# Designing a minibinder against shikimate kinase

The starting design is a helical minibinder of 83 residues: MSVYELGRKFLEGYPELVEMAEKIGEAESEEEVREETLKLLERQKEEGKSKEFAALFLFKVAMFGIPVLESILEEVYEEFYSQ

Its target is shikimate kinase from Lactobacillaceae: MKAIIIGFMGSGKTTVSRLLAQKLGCRAFDLDEYIVENERRSVKQIFEEDGEDYFRKREHELLLEILKEDAVLATGGGTPLREDNRMAMKNAGVPVILLEASSKETFERLQGDDTRPLATGLDETSLGNLKNQRRQAYEECADYAIKTDEMTPLEITEKISELL

Modelled complex:
């Protein structure tokens, strides 16, 4: 494994992982795509036949398989939220790179967006806990973080290659 | 309370959007997933939701009970907001 790319939705991790793999002359893996390829059924079929817990177990098992490859891996934004996945990535002995796109700004804007948290029955403390748990999971497994807001995918890819 | 339980409670505050997200999970093909996701993004934009709200909403959809790949949702999101 050459590098693992993690990040929240909108961070550009899929595009960056493909460009980085091109630059390094290796394969790019997307964990979600790999799960579907290995199961040979849709995600809907997996959930209906075996359940969501099975899908998450397969995610972990296939993550372990990909970590043995000489490649670039992009994971889902939720992959680092599970402890077993975090430990696997931390123990892989390769750079884990977090792409940050407005994560702090996103939470602040959501909290100020027409008091929706109160309408959901969630209080301000619970929303703060949700934000902190996601951030904490990313920080626990990431070796490097890159703020991507004013960067093109090529610029991000070049910066990552300098860290490797 | 787990991050998964908090995420589910967030979704419960937006029942009309959740109904549209459920159509994403009922889709029979990747092309239908993309089409229903686009409709959800258009609805959120019409309601004045920010792109950051939309990203958070789709992330919660992918993580909490809807049978969909986050990677597909992310691709549609990035295409929608790149215009």
């Amino acid at each position: 494994m050459k590098a693992i790319i993690i990040g929240f939705m909108g961070s550009g991790k899929t595009t960056v992982s493909r460009l980085l793999a091109q630059k390094l002359g290796c394969r790019a893996f997307d964990l979600d795509e790999y799960i579907v390829e290995n199961e040979r059924r849709s995600v809907k079929q997996i959930f209906e036949e075996d359940g969501e817990d099975y899908f998450r177990k397969r995610e972990h098992e296939l993550l372990l398989e990909i970590l043995k490859e000489d490649a670039v891996l992009a994971t889902g934004g939720g992959t680092p939220l599970r402890e077993d996945n975090r430990m696997a990535m931390k123990n892989a002995g390769v750079p884990v790179i977090l792409l940050e796109a407005s994560s702090k700004e996103t939470f602040e804007r959501l909290q100020g967006d027409d008091t929706r948290p109160l309408a959901t029955g969630l209080d301000e403390t619970s929303l703060g806990n949700l934000k902190n748990q996601r951030r904490q999971a990313y920080e626990e497994c990431a070796d490097y973080a890159i703020k991507t807001d004013e960067m093109t995918p090529l610029e991000i890819t070049e910066k990552i290659s300098e860290l490797l | 309370m787990s991050v998964y339980e908090l995420g589910r409670k967030f979704l419960e505050g937006y029942p009309e959007l959740v109904e549209m997200a459920e159509k994403i999970g009922e889709a029979e093909s990747e092309e239908e997933v993309r089409e229903e996701t686009l409709k959800l993004l258009e609805r959120q934009k019409e309601e004045g939701k920010s792109k950051e709200f939309a990203a958070l909403f789709l992330f919660k959809v992918a993580m909490f009970g809807i049978p969909v790949l986050e990677s597909i949702l992310e691709e549609v999101y990035e295409e929608f907001y790149s215009q």

None of these binders has been made or assayed; structures and outcomes alike are computed.

The binder's fourth helix lies across target F8, M9 and L110, while the fifth runs beside target G10, K13 and D32. The loop between them rests on target V36 and V43, and the first helix meets target L122 and L130. All swaps are in the binder, each design building on the running best.

1. E26Q leaves predicted binding about the same, and the starting design remains the running best. Either residue at this second-helix position hydrogen-bonds to target K44 through its own backbone, which may be why removing the charge matters little.

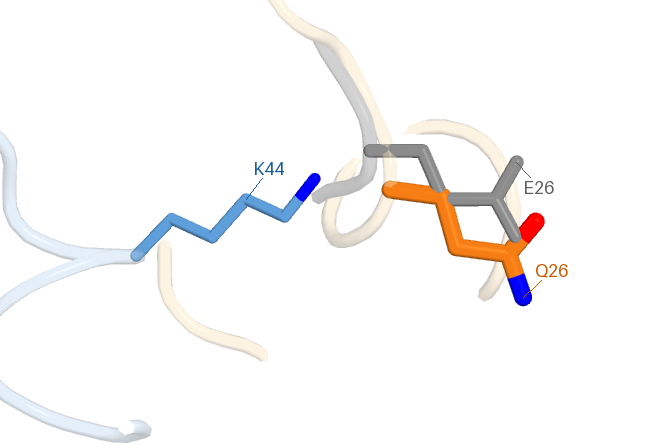
E26Q beside target K44, with the old side chain gray, the new one orange and the target blue. Throughout, dashed lines are the polar contacts of just the one model drawn; the discussion ignores those that don't recur across predictions.

2. With L6F/S71N/Y77Q, the modelled interaction gets weaker, and the swaps are dropped. Binder L6 had rested on target S126 and L130, S71 on target D32, and Y77 on target M9 and G10. The new design cannot be placed reliably, and no single swap can be blamed.

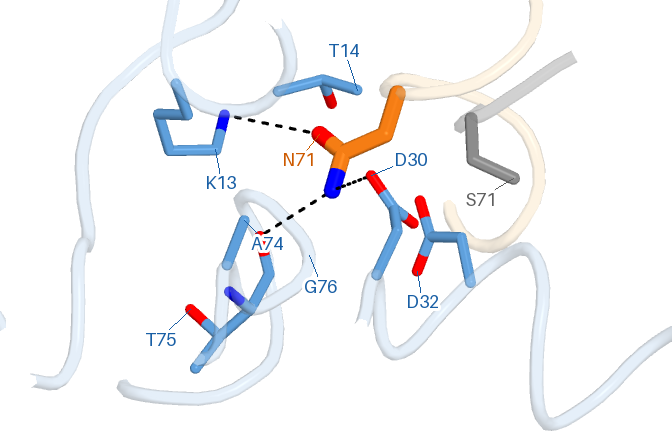
S71N near target K13, T14, D30 and D32.

3. M63Y is predicted to be helpful and joins the running best. On the fourth helix, methionine touched only target G78. Tyrosine keeps that contact, hydrogen-bonds to the same glycine's backbone and lies against target R56. A ring with a polar tip probably suits this site by offering packing and hydrogen bonding together.

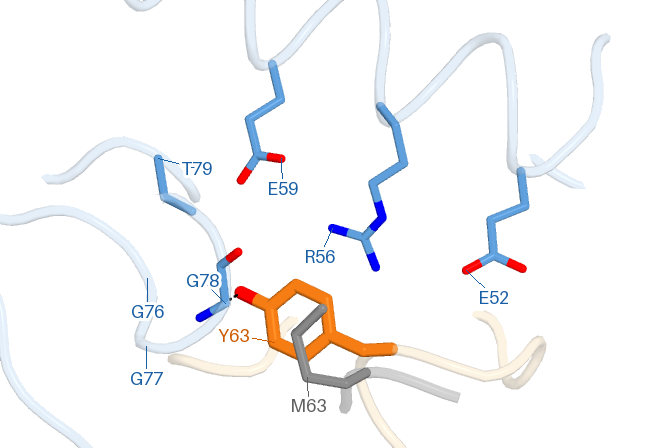
M63Y among target E52, R56 and G78.

4. F10W makes predicted binding weaker and is set aside. The first-helix phenylalanine sat against target L122, whereas tryptophan yields no dependable pose. The larger ring may not fit.

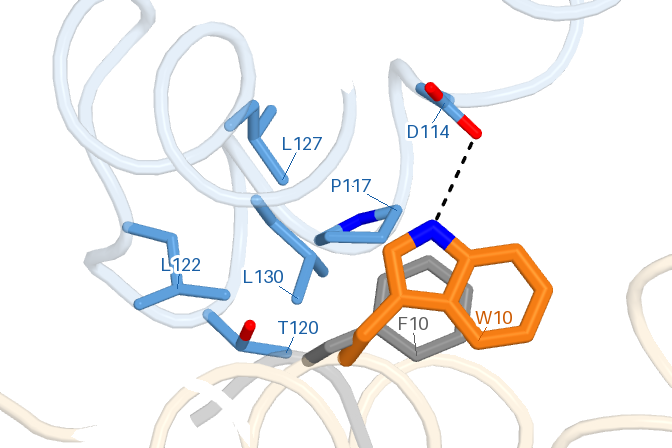
F10W with target P117, L122, L127 and L130.

5. V33I/L56Y/Y63I is predicted to be harmful and is not kept. Binder V33 had no lasting target contact, and L56 only grazed target F8 and R134. Losing binder Y63's hold on target R56 and G78 is a plausible cause, but the pose is uncertain and the swaps are not separated.

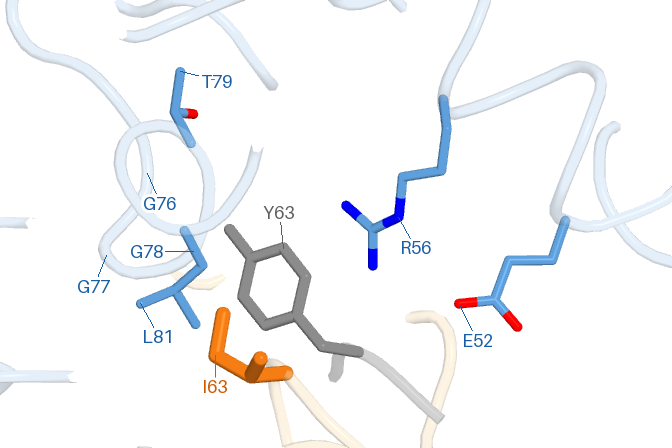
Y63I near target R56, G78 and L81.

6. L69D makes the modelled interaction much weaker, so leucine stays. From the loop before the fifth helix, it nestled against target D32, V36, V43 and F55. Aspartate gives no reliable pose, probably because it brings a negative charge into a largely hydrophobic patch, next to another aspartate.

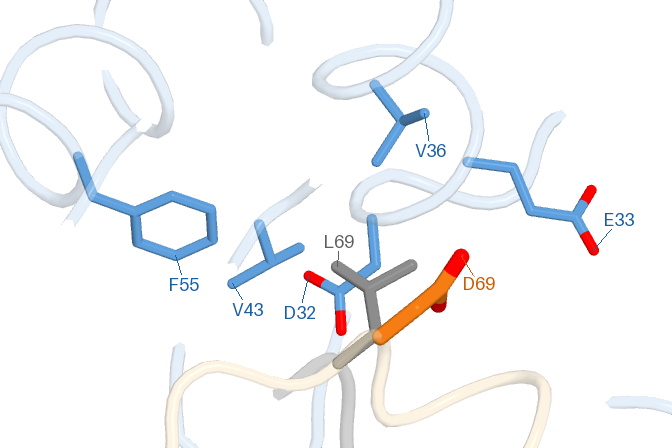
L69D among target D32, V36, V43 and F55.

7. With K60N, predicted binding is stronger, and the swap is carried forward. The fourth-helix lysine only brushed target L130, and asparagine makes no steady contact, so local contacts do not explain the gain. Elsewhere, binder L6 reaches target N129, and binder K49 forms a salt bridge with target D114.

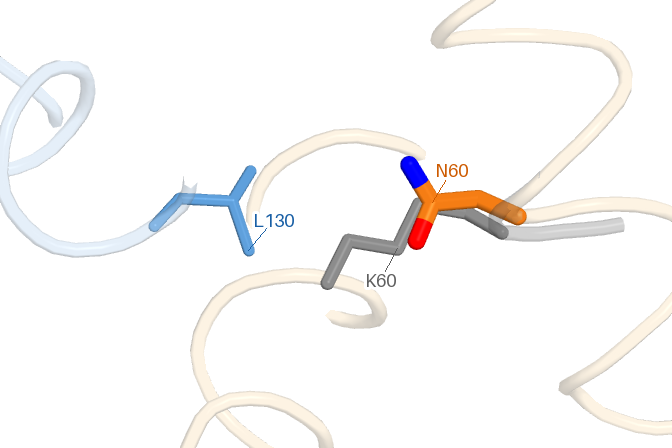
K60N beside target L130.

8. L6K/K49W/F59A is predicted to be very harmful and is discarded. The binder shifts, its position 6 moving from target N129 and L130 to Q133. Binder W49 touches target T120 in place of the salt bridge to D114. Binder F59 had covered target F8, G77, G78 and L81, of which alanine reaches only F8. Any of these changes could contribute.

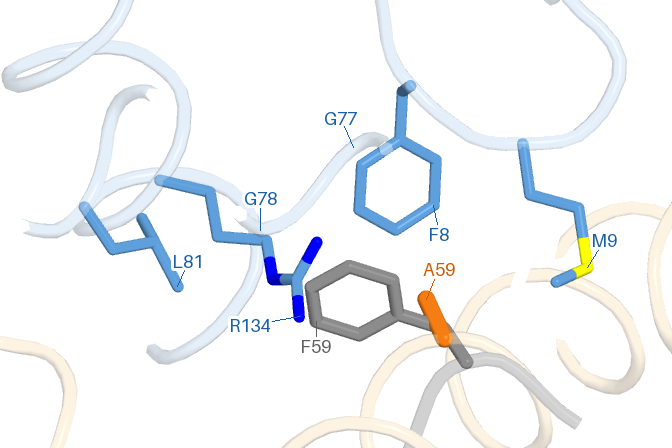
F59A with target F8, G77, G78 and L81.

9. Under F10W/Y14N/E78L, the modelled interaction gets much weaker, and the running best stands. Binder position 10 gives up target L122 for glancing contacts with D123 and L127, and binder position 14 loses target D114. Binder L78 settles on target G10, which glutamate only skimmed. F10W was already unfavorable alone, but its share here is unknown.

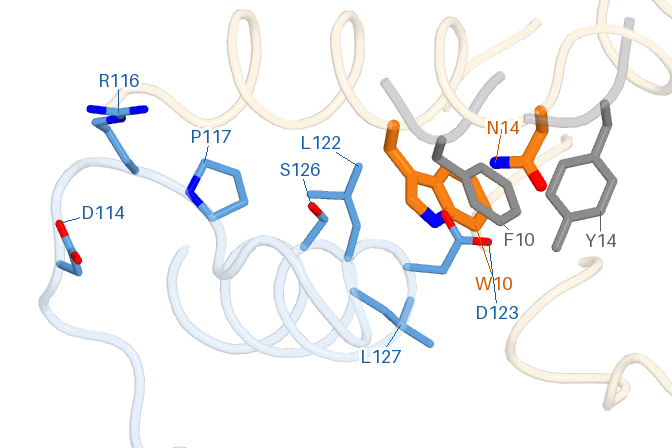
Y14N and F10W near target D114, L122, D123 and L127.

10. L6K alone weakens predicted binding and is not retained. Lysine keeps target L130 and trades N129 for Q133, while binder K49 loses its salt bridge to target D114. This helical surface may prefer a compact hydrophobic side chain. The setback is smaller than in design 8, so L6K seems to explain only part of that result.

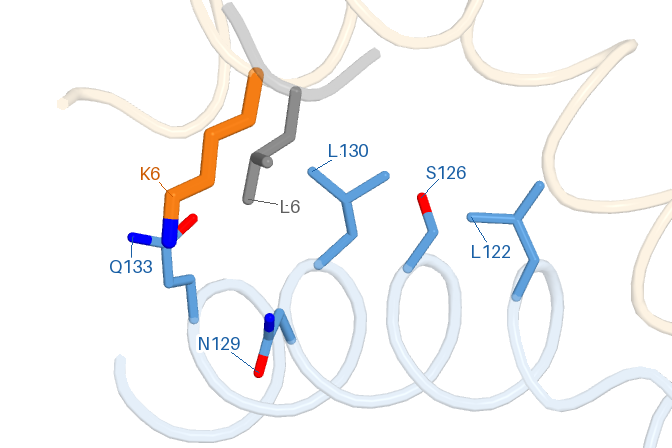
L6K alongside target N129, L130 and Q133.

11. For F59Y/E70R/E78R, predicted binding is far weaker, and nothing is kept. No trustworthy pose emerges. Binder E70, on the fifth helix, had paired with target K13 and hydrogen-bonded to the backbone of target G77, so arginine may be repelled there. The added hydroxyl at binder position 59 or the charge reversal at 78 could also matter.

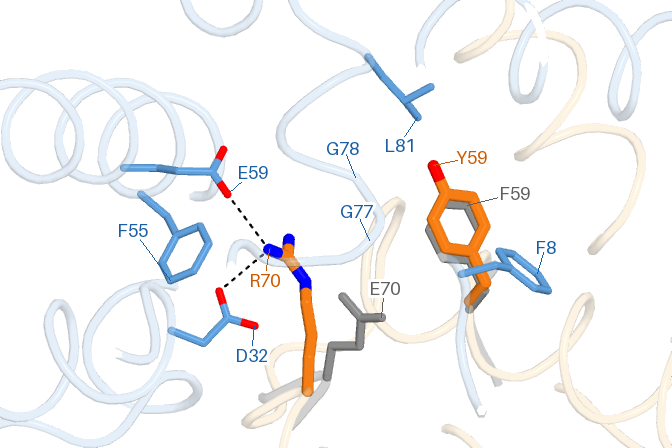
F59Y and E70R among target F8, D32, G77 and L81.

12. S50T/F59L/E70K is predicted to be strongly harmful and is rejected. Binder S50 had no steady target contact, while F59 lay against target F8 and L81. With the placement unresolved, the best clue is what this design shares with the previous one: a positive charge replaces the partner of target K13, and binder F59 changes too.

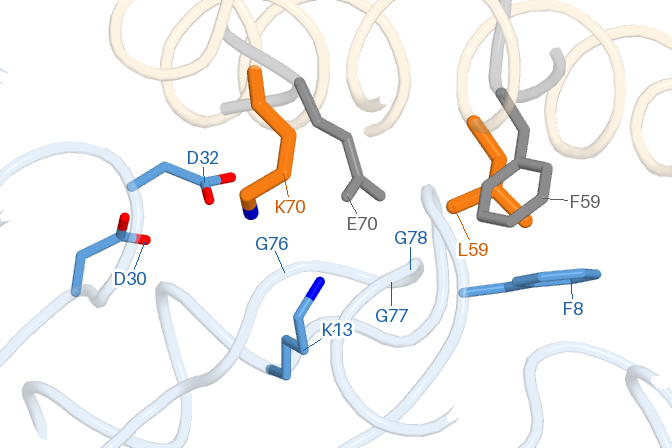
E70K and F59L near target F8, K13, D32 and G77.

13. With K49W/F59A/P67G, the modelled interaction gets stronger, and all three swaps enter the running best. Binder W49 exchanges the salt bridge to target D114 for packing against Q111, R116 and L118. Binder A59 only grazes the target, and binder G67 keeps a faint touch on target K44 where proline covered V43, K44 and F47. Tryptophan's broad face may outweigh these losses, though no swap is isolated. Two of them also appeared in design 8, so context matters.

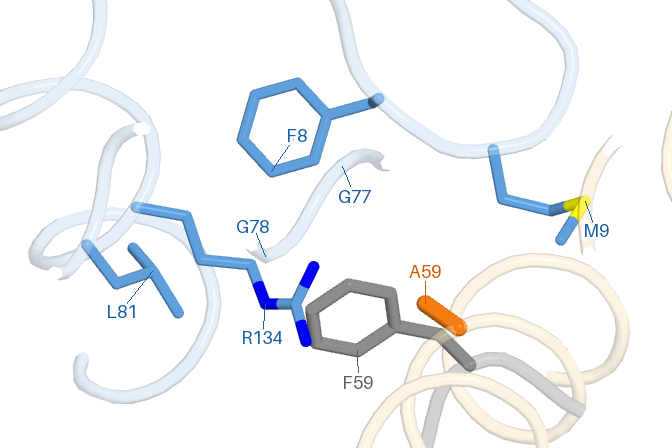
F59A with target F8, M9, L81 and R134.

14. Y14K/E26D/N60R leaves predicted binding far weaker and is abandoned. Binder Y14 had engaged target A119 and L122, E26 had a salt bridge to target K44, and N60 lay lightly against target L130 and R134. Losing the ring or bringing two arginines together could hurt, but there is no dependable pose to distinguish these ideas.

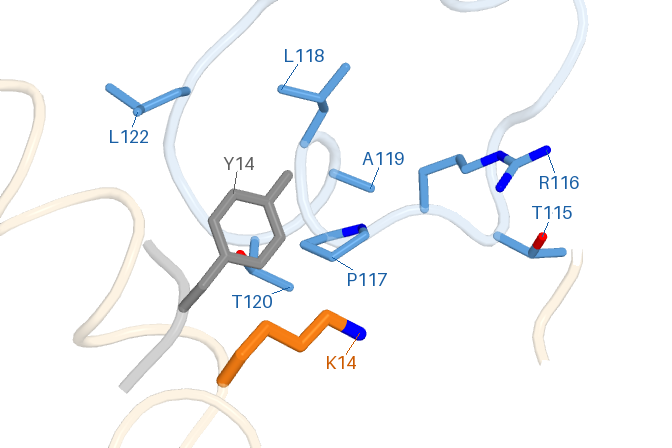
Y14K near target R116, A119 and L122.

15. E70N makes the modelled interaction much weaker, so glutamate stays. Asparagine loses the salt bridge to target K13, the hydrogen bond to the G77 backbone and firm packing on M9 and G76. Glutamate's charge and reach appear to be worth its closeness to the acidic target D32, consistent with designs 11 and 12.

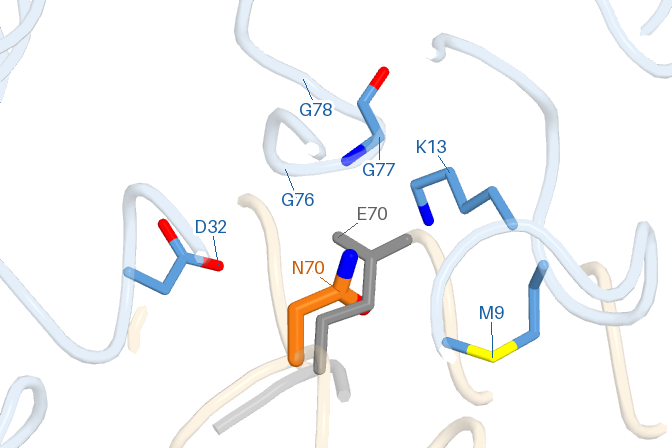
E70N among target M9, K13, D32 and G77.

16. L58M/Y63N/E78D is predicted to be harmful, leaving the running best unchanged. Binder position 58 still touches target M9, but the shorter D78 loses a hydrogen bond to the backbone of target G12. Binder N63 hydrogen-bonds to target R56 and G78 without tyrosine's packing on them and on L81. Polar contacts alone may not replace the ring, although the other swaps cloud that reading.

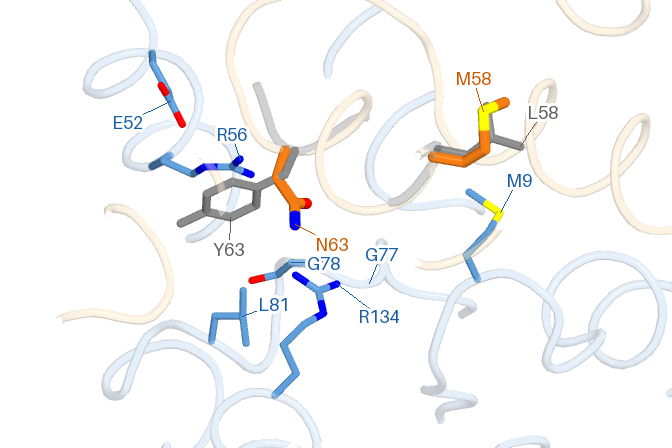
Y63N and L58M with target M9, R56, G78 and L81.

17. E78L strengthens predicted binding and becomes part of the running best. This fifth-helix position trades its hydrogen bond to the backbone of target G12 for packing on target G10. Leucine may cover this loop edge without the cost of pulling water off a charge. The swap was therefore probably not what hurt design 9.

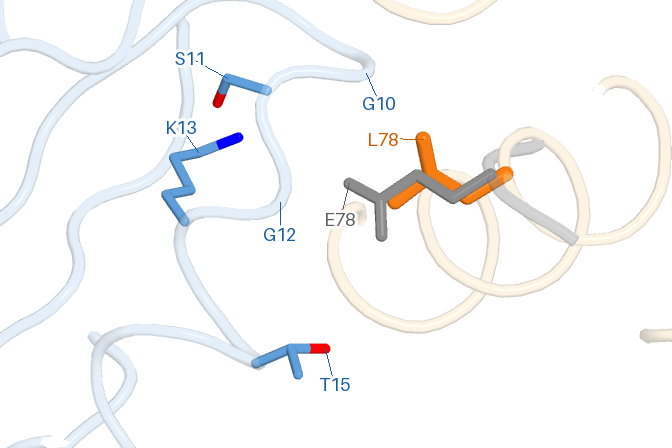
E78L beside target G10, S11 and G12.

18. With Y14N, predicted binding is far weaker, and tyrosine is retained. It had hydrogen-bonded to the backbone of target A119 and lain against A119 and L122. Asparagine engages only target L122, while binder K9 loses target G121 and binder E47 loses its hydrogen bond to target R116. The ring seems to help seat this whole target loop, which also fits designs 9 and 14.

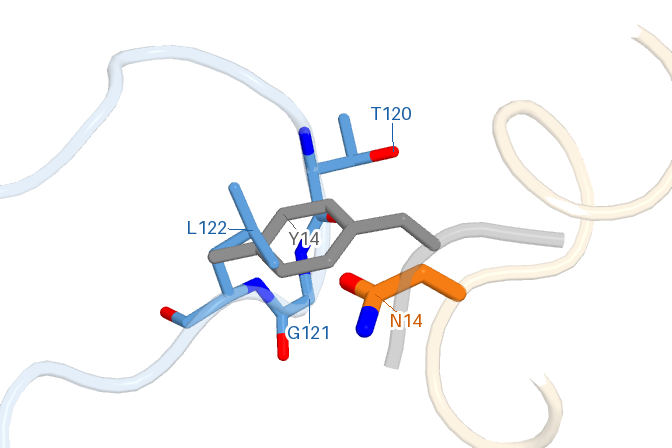
Y14N near target T120, G121 and L122, with the old binder laid onto the new pose.

The best overall is design 17, which carries K49W/F59A/K60N/M63Y/P67G/E78L and has a confidently modelled interface. Its predicted binding is far stronger than the starting design's, and its sequence is: MSVYELGRKFLEGYPELVEMAEKIGEAESEEEVREETLKLLERQKEEGWSKEFAALFLANVAYFGIGVLESILEEVYLEFYSQ

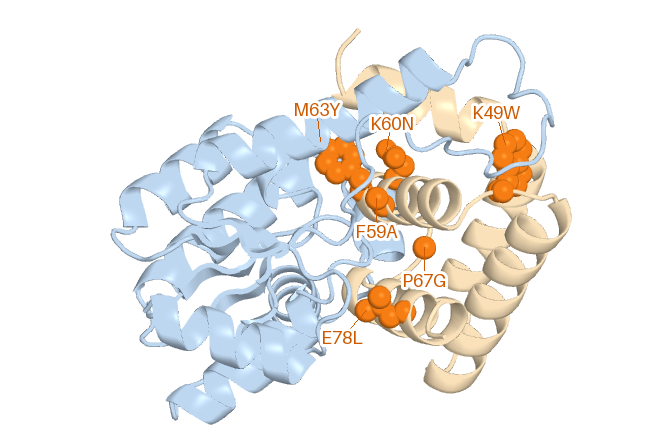
The final complex, with the target pale blue, the binder pale orange and side chains that differ from the start as orange spheres.

For this target, the predictions most clearly favor three binder residues: a glutamate at 70 to reach target K13, a hydrophobic leucine at 69 against target V36, and a tyrosine at 14 against target A119 and L122. They also favor a tyrosine at 63 between target R56 and G78, a leucine at 78 on target G10, and asparagine over lysine at 60. Near target L130, leucine at binder position 6 and phenylalanine at 10 are preferred. Binder W49, A59 and G67 are supported only as a set.

On the binder, the predictions argue against removing or reversing the charge at 70, putting an acid at 69 or a lysine at 6, enlarging the ring at 10, and giving up the ring at 14 or, less certainly, at 63.